# Editing a nanobody against a CHAD domain-containing protein

The starting design was a 121-residue nanobody modelled against a mostly helical surface of a CHAD domain-containing protein from Bacillales. All structures and binding outcomes here were computed, and none was measured in an experiment.

Target sequence: MENLTAEEKQQSVEAFKSIIRKSEKALSHMKTDAPQTRLLEKRMKAARIGAETLLARWEGRELDVCKTDLIEAKKELASLLLTLPSFLKRSKEGSGQRTYIMRRIEAIKVAVFYLDDLIEKIE

Starting nanobody: QVQLVESGGGLVQAGGSLRLSCAASGFPFQLYDMHWYRQAPGKEREWVAAIIFSGDETHYADSVKGRFTISRDNAKNTVYLQMNSLKPEDTAVYYCNVDRGLNSDGPNNYWGQGTQVTVSS

A model of the two together, with the target as the first chain:
Amino acid sequence: MENLTAEEKQQSVEAFKSIIRKSEKALSHMKTDAPQTRLLEKRMKAARIGAETLLARWEGRELDVCKTDLIEAKKELASLLLTLPSFLKRSKEGSGQRTYIMRRIEAIKVAVFYLDDLIEKIE
Amino acid sequence: QVQLVESGGGLVQAGGSLRLSCAASGFPFQLYDMHWYRQAPGKEREWVAAIIFSGDETHYADSVKGRFTISRDNAKNTVYLQMNSLKPEDTAVYYCNVDRGLNSDGPNNYWGQGTQVTVSS
């Protein structure tokens, strides 16, 4: 986790930006009060917290998010790690789609690791 | 701490141009969509323009379409509003805005102090 290259760090941030952008596009087509909308909003919030956690760690800044929201973000990101490997298996080896899925898995793993560390520091 | 600082306002004649800047700090600017709002004396604050965090999509209020252009420079943490063909009706305090949406209990919506634009006839 701590041995990431500058390129790997940038790829992780870009993976989260891709998740956020795709979530925004999907939400723009959804009904405001539907359960699926709330689920996607929760996942988008978790993705933003994940990205901010990476950048705060690597840029040496504090993250202004309360402990409850950090715990919920970690839970949502960990939930994505349960499903993404099956999407990876169904993707074509060597494809751009497979590369995107792999980068998402790696980015989320790093973010969950840093979130765990951050949550332990907060009483 | 999130800070947004607008600049570039002033007095200009109708038909003229101004370029507003908003310097952002205290949050990862590259992750967030940015907005401009304005508030004329005695009126409610109104939305003017938005730019997506990637910079590839922009949106405008009908009253400013074709005259105003929003842009951003993620390396400089700055959002801009180029205002052309200014009209007296554009006279307002212009505010930069971001909605971070991260806190259940805290502030998520942040505003600058604003910059005055006055368009004389």

Residues are numbered sequentially along each chain, without an antibody numbering scheme. In the binder's CDR1 loop, P28, Q30, L31 and Y32 met a patch formed by target K17, R48, A51, E52 and L55. F53 in CDR2 rested against target K17, I20 and R21. In CDR3, R100 formed a salt bridge with target E52, L102 lay against target R48, I49, E52 and V65, and S104 hydrogen-bonded to target D69.

Each variant was made from, and compared with, the best design so far, called the template.

## 1. E57S

Binder E57, in CDR2, had no stable contact with the target. Against the template, E57S was predicted to be far worse. The variant could not be placed reliably on the target. Serine removed a negative charge, but the starting contacts did not explain so large an effect.

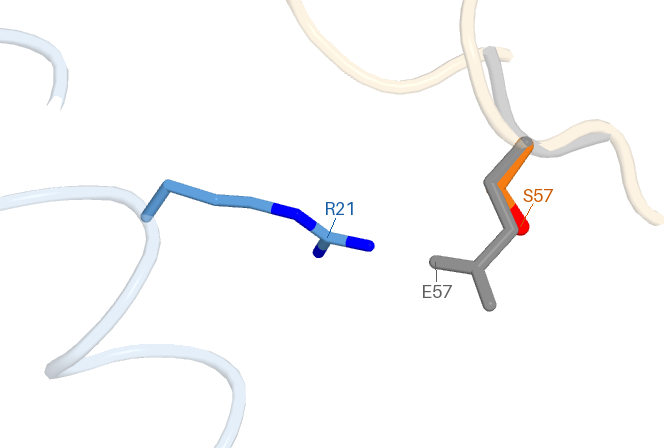
E57S laid onto the template's pose near target R21, with the old side chain gray, the new one orange and the target blue. These views use one predicted model apiece and draw its polar contacts as dashes; only those that persist from model to model count as bonds in the text.

## 2. G101E

Binder G101, in CDR3, only grazed target K45. In our computational screen, G101E was predicted to weaken binding greatly. No dependable binding arrangement emerged. Although a lysine lay nearby, this part of the loop may have been unable to accommodate a long, acidic side chain.

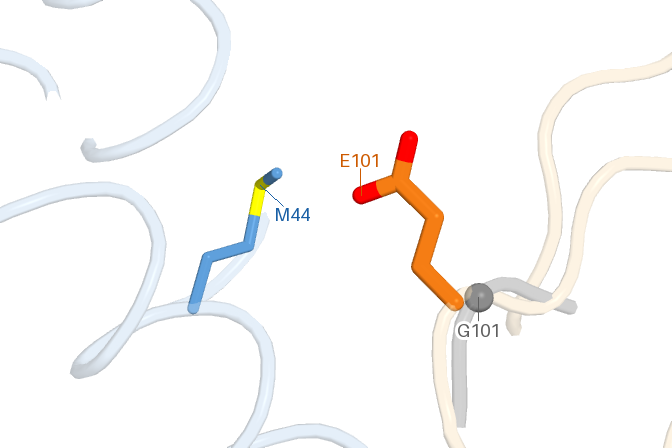
G101E shown with target M44.

## 3. P28F

Binder P28, in CDR1, rested on target E52 and L55. With P28F, recognition of the target was predicted to improve, and this variant became the template.

Phenylalanine kept both contacts and also reached target A56 and R61. Elsewhere, binder Q30 settled against target K17, and binder R100 gained a salt bridge with target D64. The larger ring probably covered nonpolar surface that proline could not reach.

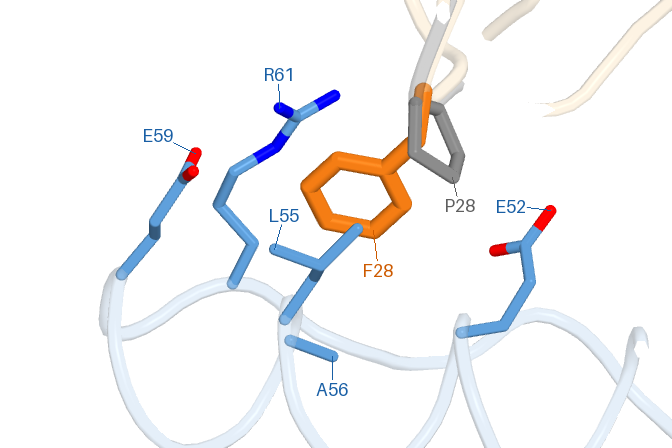
P28F among target E52, L55, A56, E59 and R61.

## 4. Y32L

Binder Y32, in CDR1, lay against target E52 and hydrogen-bonded to it. The computed effect of Y32L on target engagement was a large reduction relative to the template. The nanobody no longer had a convincing position. Leucine has neither a hydroxyl nor a flat ring, and either loss could have been responsible.

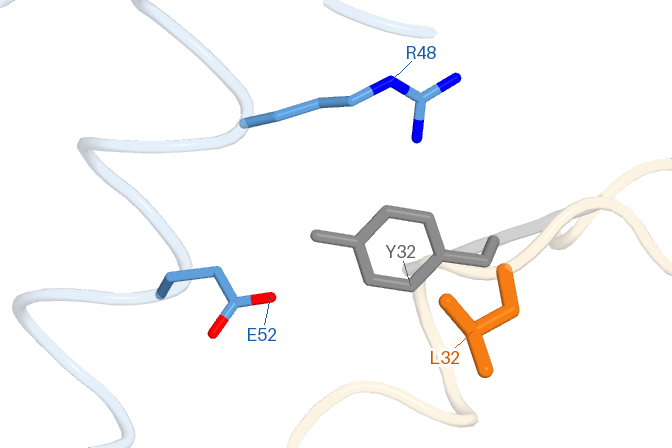
Y32L laid onto the template's pose beside target R48 and E52.

## 5. L31K

Binder L31, in CDR1, nestled among target K17, A51, E52 and L55, while its backbone hydrogen-bonded to R48. Compared with the template, L31K came out far worse in the prediction. The modelled complex was too uncertain to interpret. A likely cause was the cost of partly burying a charge beside nonpolar residues and a target lysine.

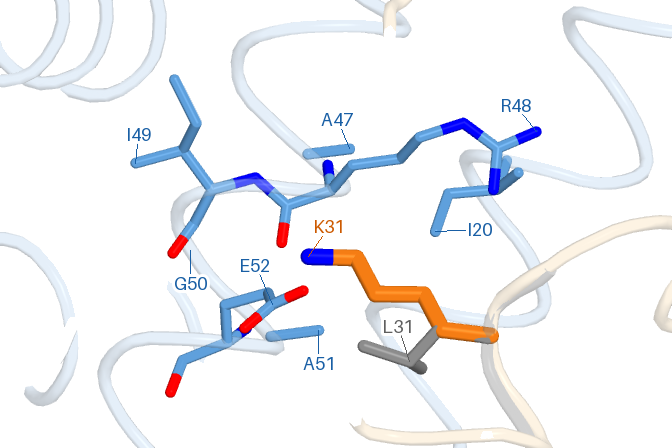
L31K laid onto the template's pose, with target I20 and the stretch from A47 to E52.

## 6. F27Y

Binder F27, in CDR1, made only glancing contact with target R61. F27Y was predicted to leave binding about the same, so the template was kept. Tyrosine brushed R61 just as lightly, suggesting that its added hydroxyl found nothing useful to do.

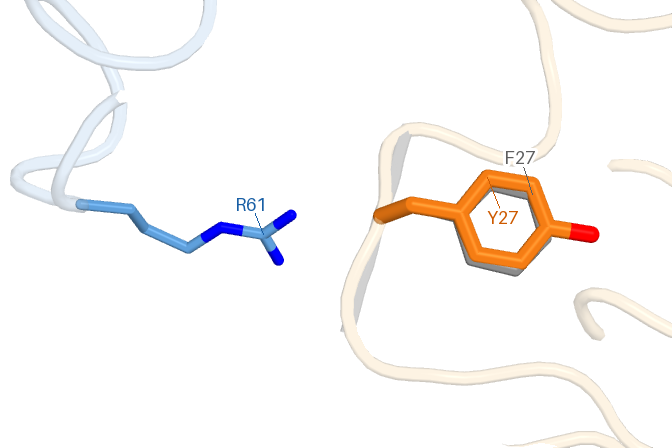
F27Y beside target R61.

## 7. D33H

Binder D33, in CDR1, sat close to target E24, another negative charge. With D33H, recognition was expected to continue largely unaltered, and the edit was not carried forward.

Histidine touched E24 and hydrogen-bonded to it, while binder Q30 gained contact with target L55. Replacing an apparent repulsion with a bond looks attractive, but water may already have screened the two acids, leaving little to gain.

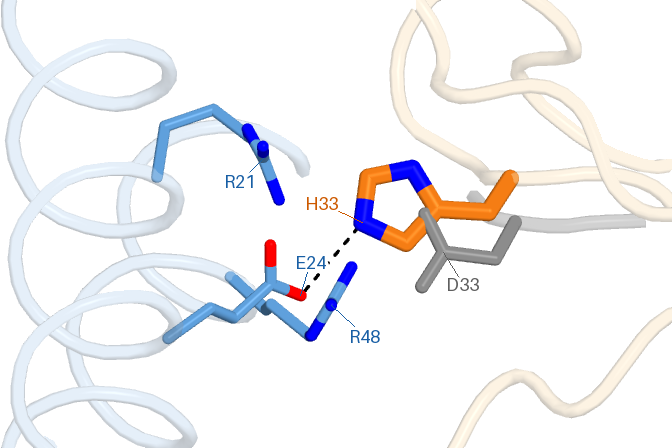
D33H with target R21, E24 and R48.

## 8. F28N

Binder F28 covered target E52, L55, A56 and R61. F28N reduced modelled engagement relative to the template.

Asparagine hydrogen-bonded to E52 and R61 and still lay against E52 and L55, but no longer reached A56. Binder F53 gained contact with target E24, whereas binder L31 lost target L55 and binder L102 lost target E52. The new polar bonds apparently could not replace the packing provided by the ring.

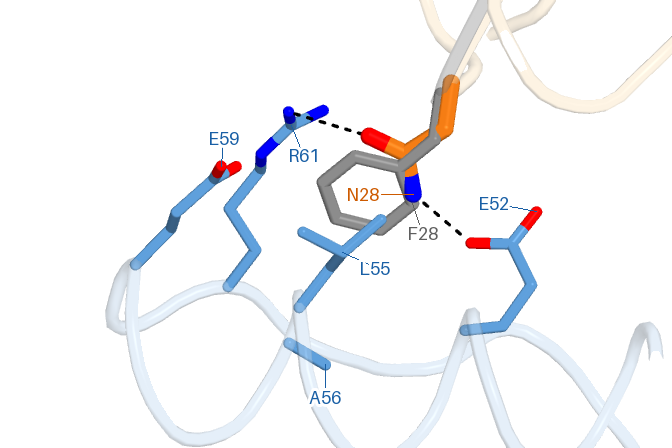
F28N among target E52, L55, A56, E59 and R61.

## 9. D56W

Binder D56, in CDR2, formed a salt bridge with target R21. Set against the template, D56W was computed to be far worse.

Tryptophan found no lasting partner, and the nanobody shifted on the target. Binder Q30 lost its hydrogen bond to target K17, and binder L102 lost contact with target R48. Trading a charge pair for bulk seemed to disturb the fit well beyond CDR2.

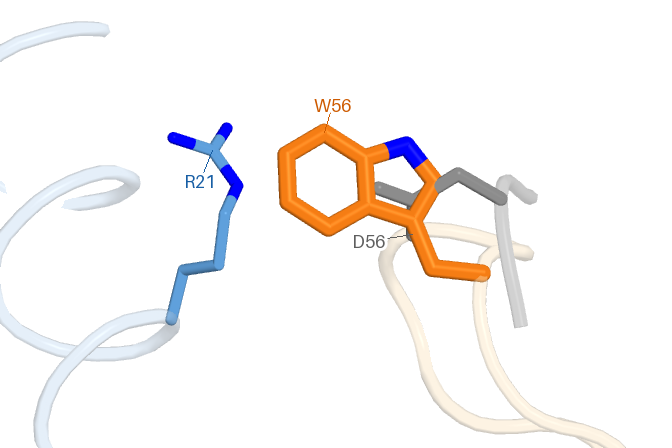
D56W near target R21.

## 10. G101P

Binder G101 lay at the edge of contact with target K45. In our computational screen, G101P was predicted to strengthen binding greatly. The variant became the template, carrying P28F + G101P.

Proline itself still only skimmed K45, and the gains appeared elsewhere. The backbone of binder F27 hydrogen-bonded to target R61, binder R100 bonded to the backbone of target D64, and binder L102 packed against target I49. Proline restricts backbone motion, so it may have held CDR3 in a shape suited to the target, without the charge and length that glutamate had brought.

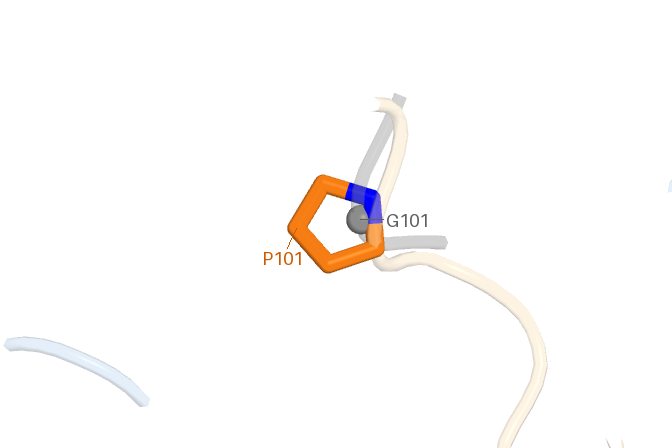
G101P, with no target residue close enough to be drawn.

## 11. F53A

Binder F53, in CDR2, spread across target K17, I20, R21 and E24. With F53A, recognition was predicted to deteriorate sharply.

Alanine made no consistent contact, and the salt bridges from binder D56 to target R21 and from binder R100 to target D64 disappeared. The ring had probably anchored CDR2 by covering I20 and the hydrocarbon portions of its charged neighbours.

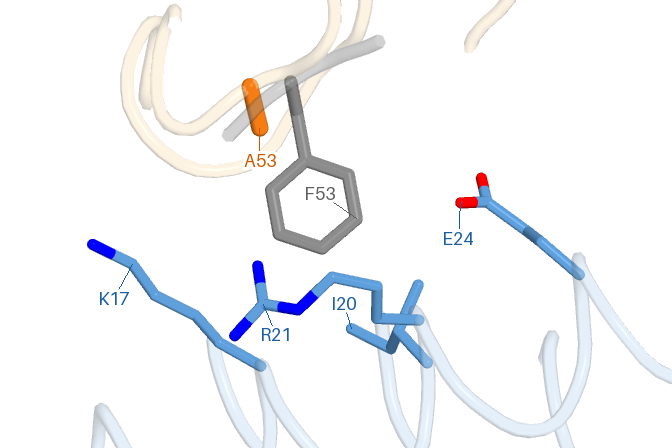
F53A facing target K17, I20, R21 and E24.

## 12. Y32D

In this template, binder Y32 leaned on target R48 and E52 and hydrogen-bonded to E52. The predicted effect of Y32D was a steep fall in engagement. No reliable placement was found. Aspartate removed the ring and the hydrogen-bond donor, as leucine had, and its charge may also have repelled E52.

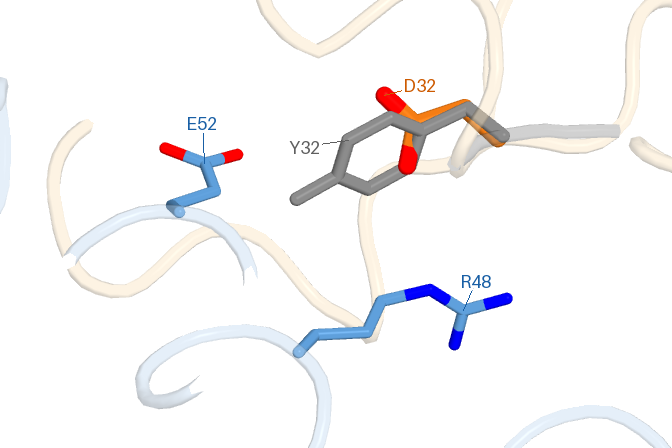
Y32D laid onto the template's pose beside target R48 and E52.

## 13. D33K

Binder D33 still lay near the like charge of target E24. Relative to the template, D33K was predicted to be worse.

Lysine scarcely reached E24 and formed no salt bridge, while binder F27 lost its backbone bond to target R61. Together with the histidine result, this suggested that the neighbouring acids were not what limited predicted binding.

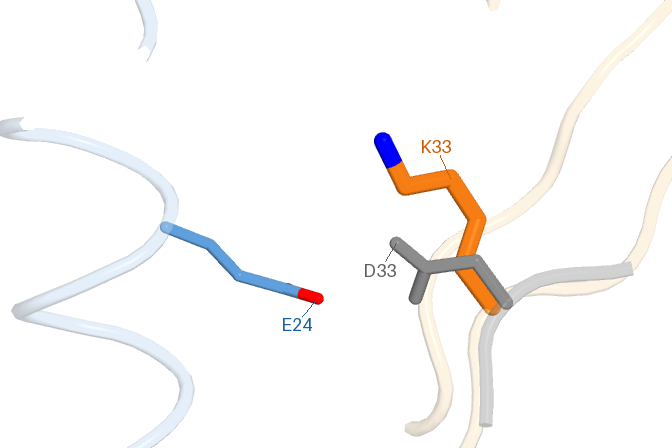
D33K beside target E24.

## 14. F53Y

The ring of binder F53 contacted target K17, I20, R21 and E24. Our screen predicted that F53Y would weaken binding greatly.

Tyrosine retained only K17 and R21. Binder Q30 lost both its hydrogen bond and its packing with target K17, and binder D56 lost its salt bridge with target R21. The extra hydroxyl may have kept the ring from seating against I20, which would explain the high cost of a conservative edit.

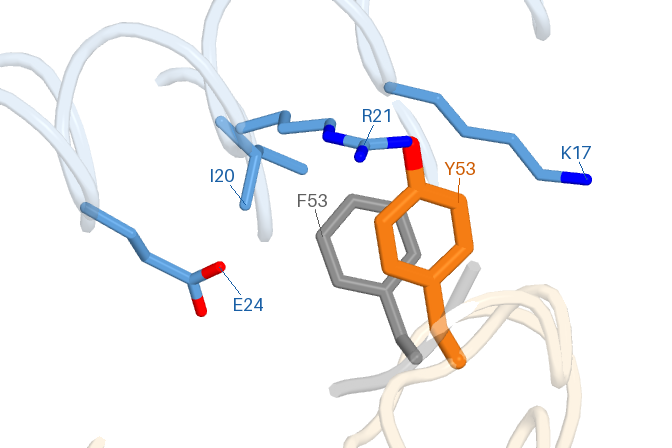
F53Y facing target K17, I20, R21 and E24.

## 15. N103R

Binder N103, in CDR3, hydrogen-bonded to the backbone of target D64 and C66 and touched V65, all in a loop. With N103R, recognition was expected to stay much the same, and the template was retained.

Arginine exchanged those contacts for a salt bridge with D64, while the bridge from binder D56 to target R21 was lost. The gain and the losses plausibly cancelled.

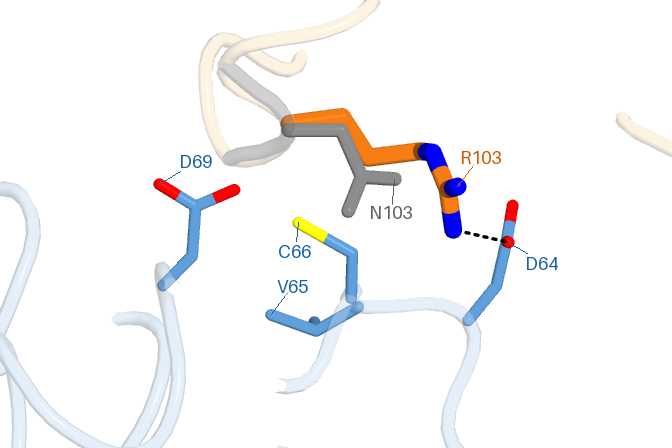
N103R with target D64, V65, C66 and D69.

## 16. F27Y

Binder F27 now hydrogen-bonded to target R61 through its backbone. Modelled engagement with F27Y was comparable to that of the template, which stayed in place. Tyrosine kept the same bond, probably because a main-chain contact depends little on the tip of the ring.

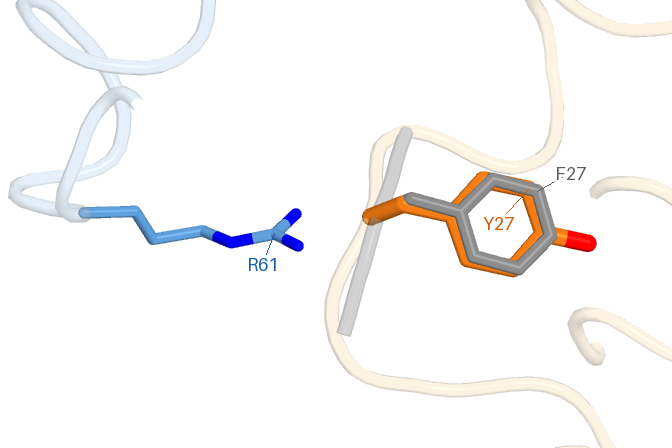
F27Y shown with target R61.

## 17. E57K

In this template, binder E57 formed a salt bridge with target R21. By comparison, E57K was computed to be worse. Lysine had no persistent target contact, and its positive charge was presumably unwelcome near arginine. The earlier serine result also fitted a preference for an acid here, although that template had shown no stable bridge.

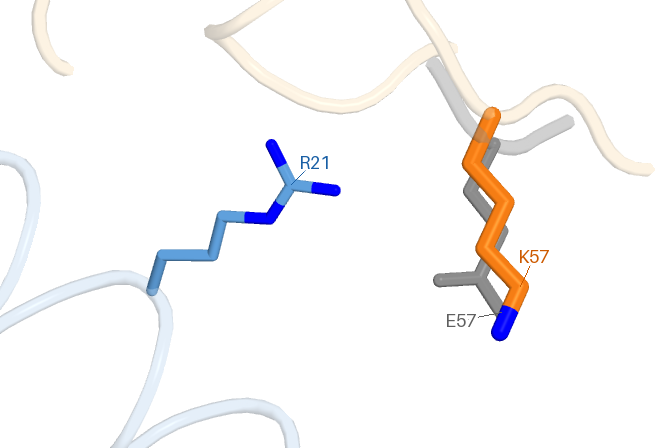
E57K near target R21.

## 18. F28K

Binder F28 lay across target E52, L55, A56 and R61. In our computational screen, F28K was predicted to weaken binding severely. The variant had no trustworthy position on the target. Lysine probably lacked the broad nonpolar face this patch favored, and it may have been repelled by R61.

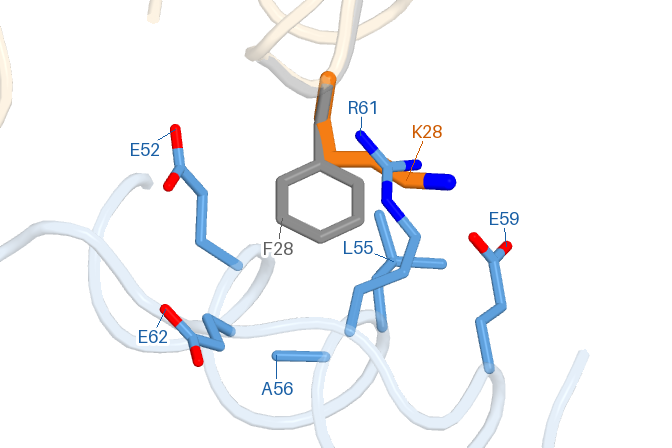
F28K laid onto the template's pose among target E52, L55, A56, E59, R61 and E62.

## The resulting design

The best design overall carried P28F + G101P. It was predicted to bind far better than the starting nanobody, and its interface was modelled with confidence.

Final nanobody: QVQLVESGGGLVQAGGSLRLSCAASGFFFQLYDMHWYRQAPGKEREWVAAIIFSGDETHYADSVKGRFTISRDNAKNTVYLQMNSLKPEDTAVYYCNVDRPLNSDGPNNYWGQGTQVTVSS

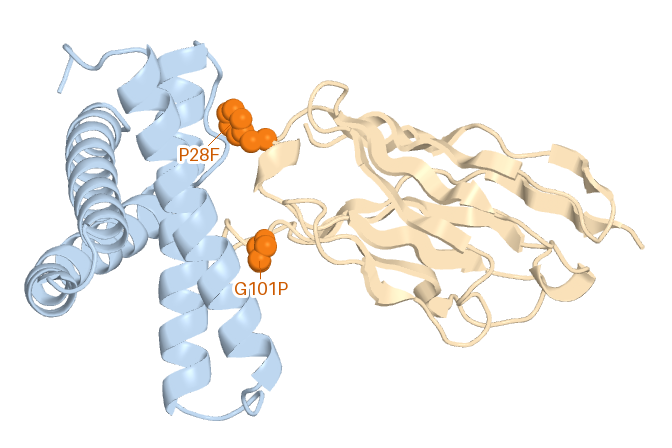
The whole final complex, with the target pale blue, the binder pale orange and the side chains changed by P28F + G101P as orange spheres.

## What this target wants from a binder

The predictions favored nonpolar packing against the target's helices. At binder position 28, phenylalanine over target L55 and A56 did better than proline, asparagine or lysine. Position 53 favored phenylalanine against target I20, with both alanine and tyrosine far behind. Leucine at 31 and tyrosine at 32, the latter hydrogen-bonded to target E52, were also worth keeping.

Around that packing, the favored design paired charges: binder D56 and E57 with target R21, and binder R100 with target E52 and D64. In CDR3, the predictions favored proline at 101, probably for its effect on loop shape. Binder R100, L102 and S104 all made contacts but were never edited, so their preferences remained untested. Tyrosine at 27, histidine at 33 and arginine at 103 were tolerated without clear gain.

The predictions argued against putting lysine at binder positions 28, 31 or 33, replacing the rings at 32 and 53, removing the acids at 56 and 57, or placing glutamate at 101. A new hydrogen bond or salt bridge at the edited residue was not enough to improve predicted binding, and the gains appeared to come from broader packing and a better-shaped loop.